# A nanobody against an ADP-ribosyl-(dinitrogen reductase) hydrolase

The target was a Pseudomonadota ADP-ribosyl-(dinitrogen reductase) hydrolase, possibly a single domain of it.

Target sequence: MKNLITSQSVLDHIWEKHQLRRVDVEECFLNHFESKYIEDDRTKNKTNPPTYWFISENHQSVRLKVACVFKDGHVYLKTAYPPNEVELSIYNNSK

Starting nanobody: QVQLQESGGGLVQPGGSLRLSCAASGTLSTDSAVGWYRQAPGKERELVASILPADAILYAESVEGRFTISRDNVKNTLYLQMNSLKPEDTAMYYCRDGSDRSWGQGTQVTVSS

The two are predicted to dock like this:
Amino acid sequence: MKNLITSQSVLDHIWEKHQLRRVDVEECFLNHFESKYIEDDRTKNKTNPPTYWFISENHQSVRLKVACVFKDGHVYLKTAYPPNEVELSIYNNSK
Amino acid sequence: QVQLQESGGGLVQPGGSLRLSCAASGTLSTDSAVGWYRQAPGKERELVASILPADAILYAESVEGRFTISRDNVKNTLYLQMNSLKPEDTAMYYCRDGSDRSWGQGTQVTVSS
């Protein structure tokens, strides 16, 4: 999945905090059949290009939130972690 | 709700090429993903290729470099150009817009000597 860009600092962060690896993120994209993306437009978190997030599962059915930026035909990973109940509710209730 | 119809499958020899088409009844999504999926007999359905927002493109590792996904927004059609076909590419192929939770009939691709 060469168009998925994961910096070493992002990979180190998701490993240290959540014991997640690049393969967990790749599996979340592969399993994201709904293909729904939520823009993070909160003022303090607003980015340019915008940050988007979704909820999916790895191949071991672990539920994960993935945050990324889309730029120049590539996907840049920002973070990944297990969602809390508020995030799950927002995702499930979005169009 | 967008309706999708797959076509272009067939029987081809190893090393051959096919182009799949997915005609949409309306506008294909640009702020969610559109993509191609496949299911071989006795296997789970898997992603083949996806166009994400901002025209980001992801491929499954098994097809990367051989397959090309594209879209025509005037015709509301999604394409999959399949080159250097292998017997393991034999499957039913489905297209999907991210807002559609149902699967259609698909189009059969068979790669055999």

Numbering is sequential along each chain, not by an antibody scheme. All structures and binding effects here came from computation, not experiment.

The starting design leaned on CDR2. Its Leu52, Pro53, Ala54 and Ala56 gathered around target Phe70, while Leu58 lay against target Met1, Asn3, Phe29 and Val75. In CDR1, Ala33 made a main-chain hydrogen bond with target Ser35. The binder's Tyr37, Arg96 and Trp103 met target Phe33, and its Arg101 formed a salt bridge with target Glu34.

## 1. Leu52Trp/Ala56Glu

This mutant scored far below the starting design. Leu52 had rested against target Tyr37 and Phe70, and Ala56 against target Phe70, Gly73 and His74. No reliable pose emerged, so crowding by the indole or burial of the acid can only be suspected.

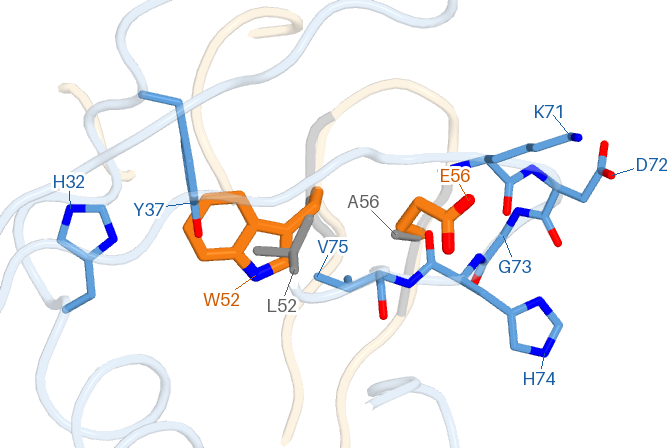
Leu52Trp/Ala56Glu laid onto the earlier pose near target Tyr37, Gly73 and His74, with old side chains gray, new ones orange and target residues blue. Only one of the repeated predictions is pictured each time, with dashes for its possible hydrogen bonds; a bond that most other predictions lack is treated as absent in the text.

## 2. Ser32His

Predicted binding improved with Ser32His, which became the running best. The CDR1 serine had only grazed target Ser35, Lys36 and Tyr37. Histidine lay against Lys36 and hydrogen-bonded to the backbone of target Lys95, so a longer, polar ring apparently bridged a gap that serine could not.

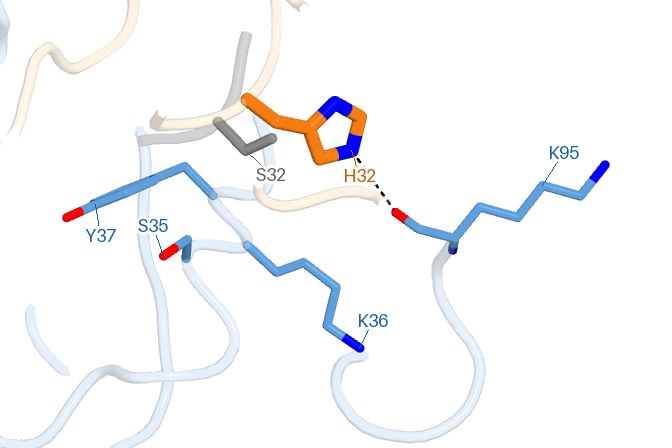
Ser32His with target Ser35, Lys36, Tyr37 and Lys95.

## 3. Asp31Thr/Ala54Leu

The pair raised predicted affinity, and both swaps were kept. Leu54 settled against target Phe70, which alanine had only brushed in the running best. Thr31 lightly touched target Tyr37, where aspartate had made no lasting contact. Better hydrophobic coverage is a plausible cause, though neither swap was isolated. The gain came despite losing the salt bridge from binder Arg101 to target Glu34.

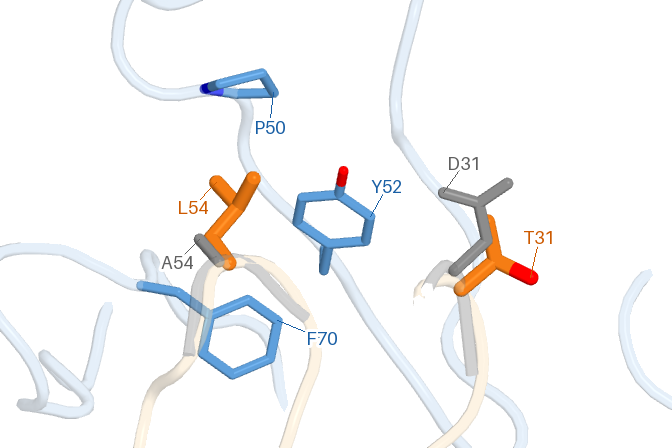
Asp31Thr/Ala54Leu with target Pro50, Tyr52 and Phe70.

## 4. His32Glu/Leu54Ala

Predicted affinity fell sharply. Glu32 gave up histidine's contact with target Lys36 and only skimmed target Ser35 and Lys95, while Ala54 still reached target Phe70. Nearby lysines were apparently not enough to make an acid useful, although the smaller residue at 54 may share the blame.

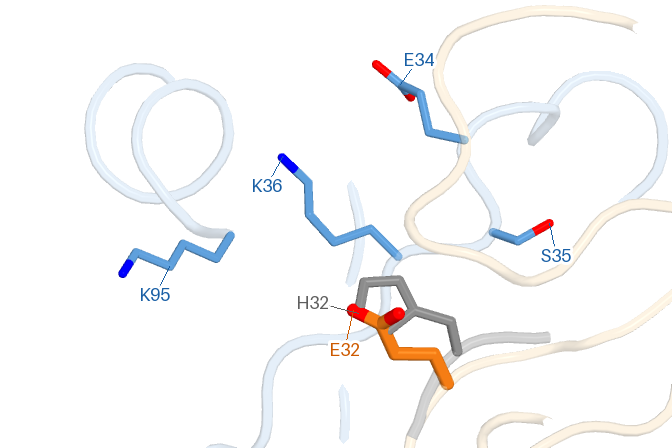
His32Glu with target Glu34, Ser35, Lys36 and Lys95.

## 5. Leu52Phe/Gly98Asn

This combination scored far below the running best. Phe52 met the same target residues as leucine, Phe29, Tyr37 and Phe70, and Asn98 in CDR3 stayed marginal, near target Glu34. However, binder Ala33 lost its main-chain bond to target Ser35, and binder His32 and Pro53 left target Lys36 and Tyr37, respectively. Either larger side chain may have shifted the fit.

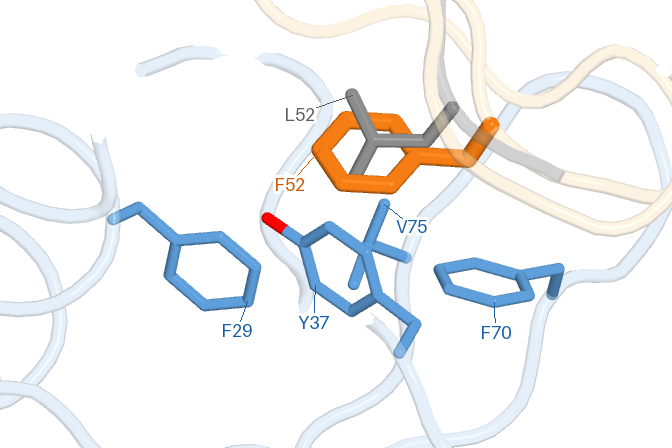
Leu52Phe with target Phe29, Tyr37, Phe70 and Val75.

## 6. Arg96Lys/Arg101Gly

These CDR3 swaps improved predicted binding and joined the running best. Lys96, like the arginine by then, only grazed the region around target Phe33, and neither residue at 101 made steady contact. The new interactions lay elsewhere: binder His32 reached the side chain and backbone of target Tyr37, and binder Tyr37 hydrogen-bonded to the backbone of target His32. Trimming CDR3 may have allowed closer seating.

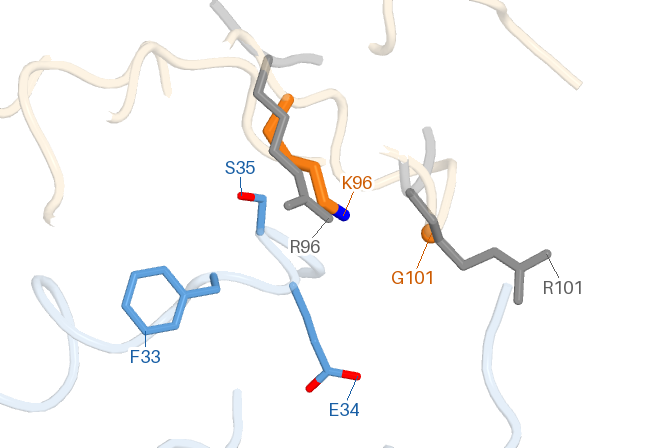
Arg96Lys/Arg101Gly with target Phe33, Glu34 and Ser35.

## 7. Pro53Ser/Leu58Met

Predicted binding was greatly reduced, and no trustworthy pose was found. Pro53 had nestled against target Tyr37, Tyr52 and Phe70, and Leu58 against target Met1, Asn3, Leu4, Phe29 and Val75. Serine is more polar and flexible than proline, and methionine lacks leucine's branch, so either patch could have suffered.

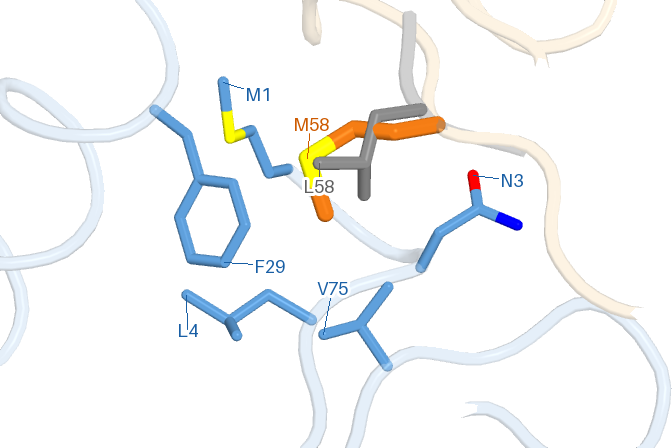
Leu58Met with target Met1, Asn3, Leu4, Phe29 and Val75.

## 8. Ala33Ile/Leu58Ile

The mutant scored far below the running best and could not be placed with confidence. Ala33 had sat close against target Ser35 and Tyr37, where isoleucine may be too bulky. At 58, moving the branch nearer the backbone may have spoiled the fit around target Phe29 and Val75.

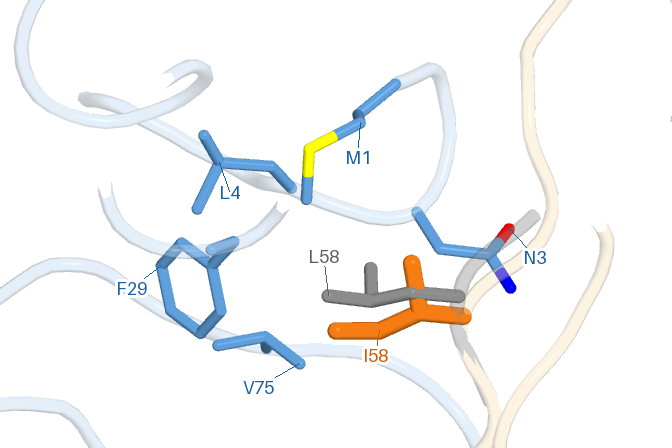
Leu58Ile with target Met1, Asn3, Leu4, Phe29 and Val75.

## 9. Pro53Ala/Asp55Ser

Predicted affinity dropped steeply, leaving no dependable pose. Asp55 had merely brushed target Gly73, so losing proline's contact with three target aromatic rings is the more obvious suspect. The aspartate could still have helped shape CDR2.

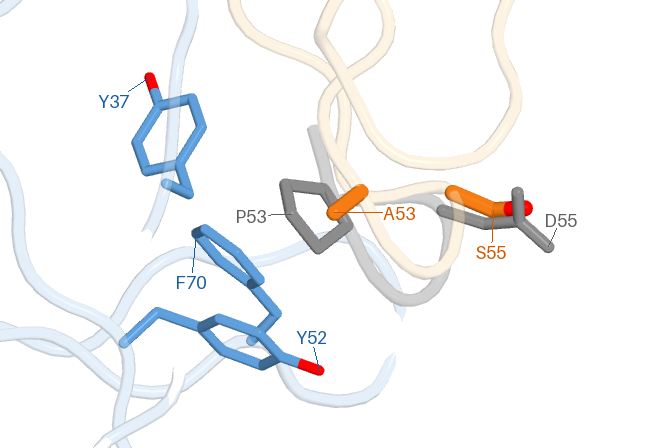
Pro53Ala/Asp55Ser with target Tyr37, Tyr52 and Phe70.

## 10. Ala33Thr

On its own, Ala33Thr reduced predicted binding. Threonine kept the main-chain bond to target Ser35 and added another hydrogen bond there, but lost alanine's contact with target Tyr37. Binder His32 also lost its hold on target Tyr37 and Lys95. Even modest extra bulk seems to have displaced this stretch of CDR1.

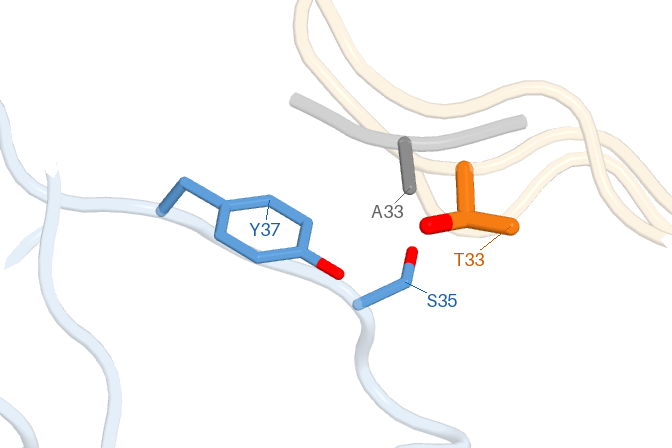
Ala33Thr with target Ser35 and Tyr37.

## 11. His32Tyr/Ala33Trp

Together these swaps scored far below the running best. Tyr32 retained none of histidine's contacts with target Lys36, Tyr37 and Lys95. Trp33 touched target Ser35, but without the main-chain bond. The two large rings probably prevented a close approach.

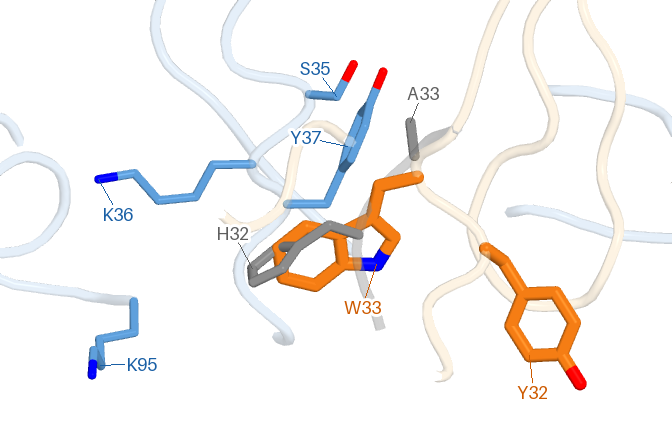
His32Tyr/Ala33Trp, with the old binder laid onto the new pose, beside target Ser35, Lys36, Tyr37 and Lys95.

## 12. Leu52Trp/Gly98Thr

Predicted binding was much reduced, with no credible pose. Leu52 had lain against target Tyr37 and Phe70, while Gly98 skimmed target Glu34, Ser35 and Lys36. Every aromatic at 52 had now accompanied a large loss, suggesting limited room, but always alongside a second swap.

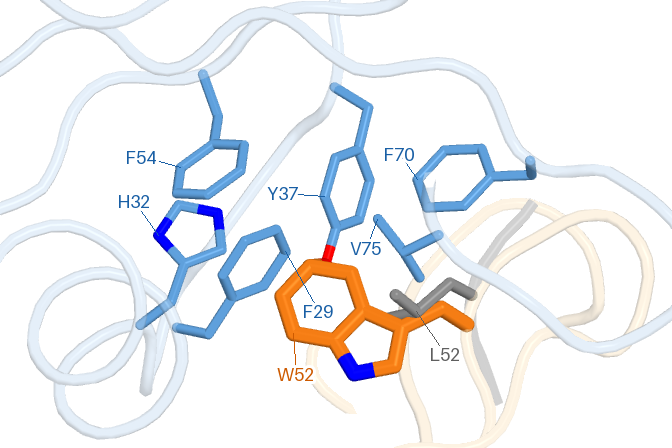
Leu52Trp with target residues including Phe29, Tyr37, Phe70 and Val75.

## 13. Leu58Arg

This single swap sent predicted affinity sharply down. Arginine still reached target Met1 and Phe29 and hydrogen-bonded to the latter's backbone, but abandoned target Asn3, Leu4 and Val75. Binder Ile57 and Glu64 also lost their bonds to the backbones of target Gly73 and Lys2. A long, charged side chain appears poorly suited to this largely nonpolar site.

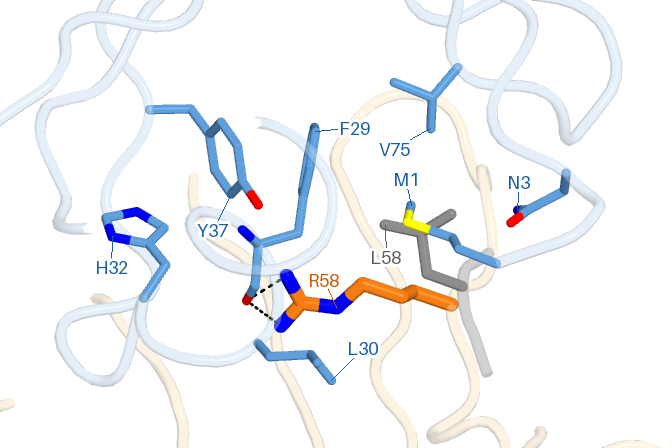
Leu58Arg with target residues including Met1, Asn3, Phe29 and Val75.

## 14. Ala56Asn/Tyr59Leu

This pair scored far below the running best, and its placement was uncertain. Ala56 had rested against target Phe70, whereas Tyr59 had only grazed target Met1. Asparagine may have crowded the target's Phe70 to Val75 turn, though a contribution from Leu59 cannot be excluded.

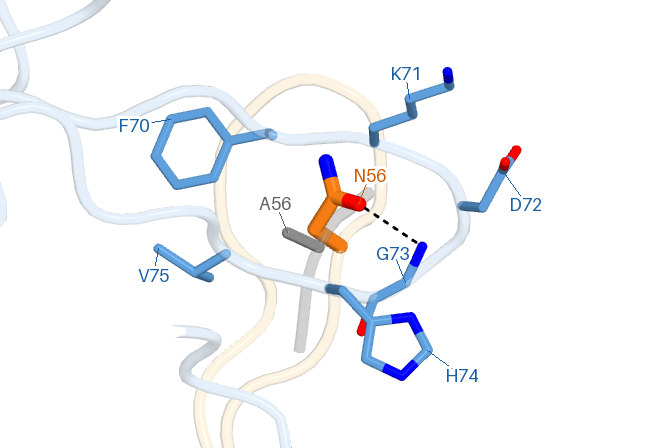
Ala56Asn with target Phe70 through Val75.

## 15. Tyr59Glu

Predicted binding was essentially unchanged, and the swap was not kept. Glutamate, like tyrosine, made only glancing contact with target Met1. Tolerance of so different a side chain suggests that 59 is peripheral, and points toward Asn56 in the preceding mutant.

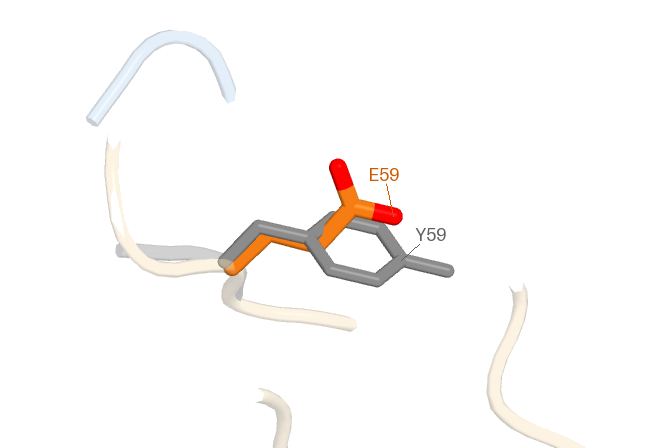
Tyr59Glu, with no target residue close enough to be drawn.

## 16. Leu58Tyr/Lys96Trp

Predicted affinity fell a long way, and no convincing pose remained. Tyrosine may have overfilled leucine's site by target Leu4, Phe29 and Val75. Tryptophan also added bulk where Lys96 had lightly touched target Phe33, Glu34 and Ser35, so the cause is unresolved.

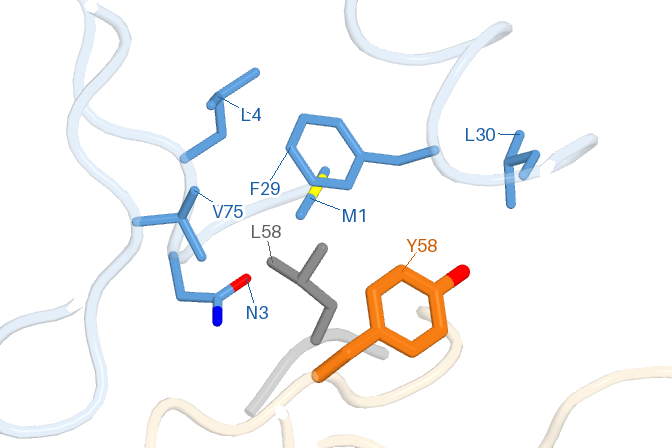
Leu58Tyr with target residues including Leu4, Phe29 and Val75.

## 17. Ala56Leu/Gly98His

The mutant scored far below the running best, without a reliable pose. Both swaps enlarged small residues, Ala56 beside target Phe70 and Gly98 near target Ser35. Acidic, polar and hydrophobic replacements at 56 had all accompanied large losses, hinting that size was the problem, though none was tested alone.

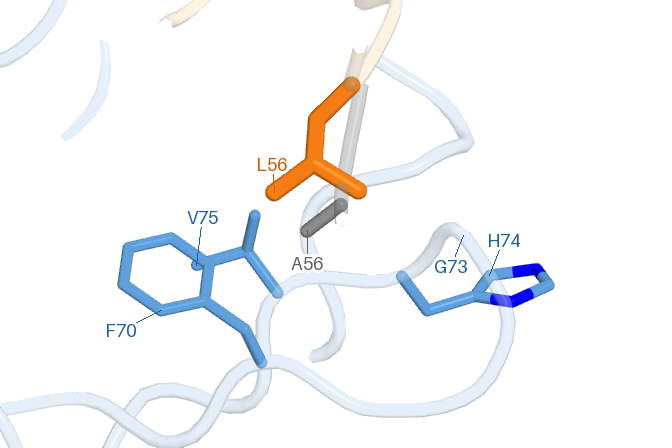
Ala56Leu with target Phe70, Gly73, His74 and Val75.

## 18. Pro53Leu

Predicted binding was reduced by Pro53Leu. Leucine still met target Tyr37, Tyr52 and Phe70, but binder His32 and Ala33 both lost contact with target Tyr37. Since smaller replacements had also accompanied losses, proline's compact, rigid ring probably mattered beyond its hydrophobicity.

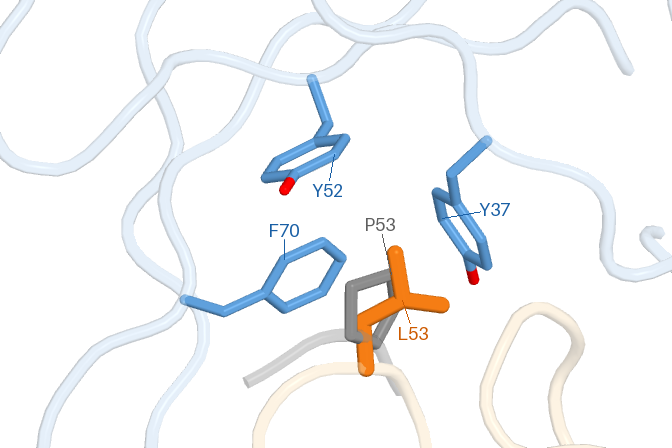
Pro53Leu with target Tyr37, Tyr52 and Phe70.

## What the target wants

The best design overall was mutant 6, carrying Asp31Thr/Ser32His/Ala54Leu/Arg96Lys/Arg101Gly. It scored far above the start, with a confidently predicted interface.

Final sequence: QVQLQESGGGLVQPGGSLRLSCAASGTLSTTHAVGWYRQAPGKERELVASILPLDAILYAESVEGRFTISRDNVKNTLYLQMNSLKPEDTAMYYCKDGSDGSWGQGTQVTVSS

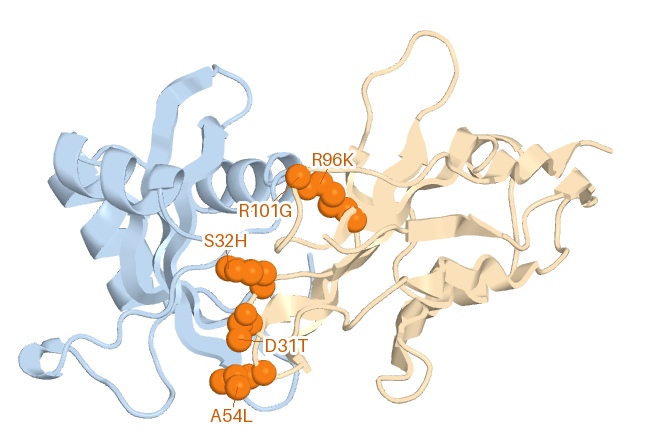
The final complex, with the target pale blue, the binder pale orange and side chains that differ from the start as orange spheres.

The predictions favor a closely fitted, nonpolar CDR2: Leu52, Pro53, Leu54 and a small Ala56 around target Phe70, and Leu58 against target Leu4, Phe29 and Val75. In CDR1 they favor His32, which can hydrogen-bond to the backbones of target Tyr37 and Lys95, beside an Ala33 small enough to pair with target Ser35. The framework completes the surface, with binder Tyr37 and Trp103 at target Phe33, Leu47 at target Leu30, and Glu61 and Glu64 at the target's N-terminus.

Binder position 59 tolerated an acid, and the Arg101 salt bridge appeared dispensable. The clearest things to avoid, on these predictions, are a larger residue at 33, replacing Pro53, and arginine at 58. Paired swaps also argue, less directly, against aromatics at 52, other substitutes for His32 or Leu58, and added bulk at 56 or 98.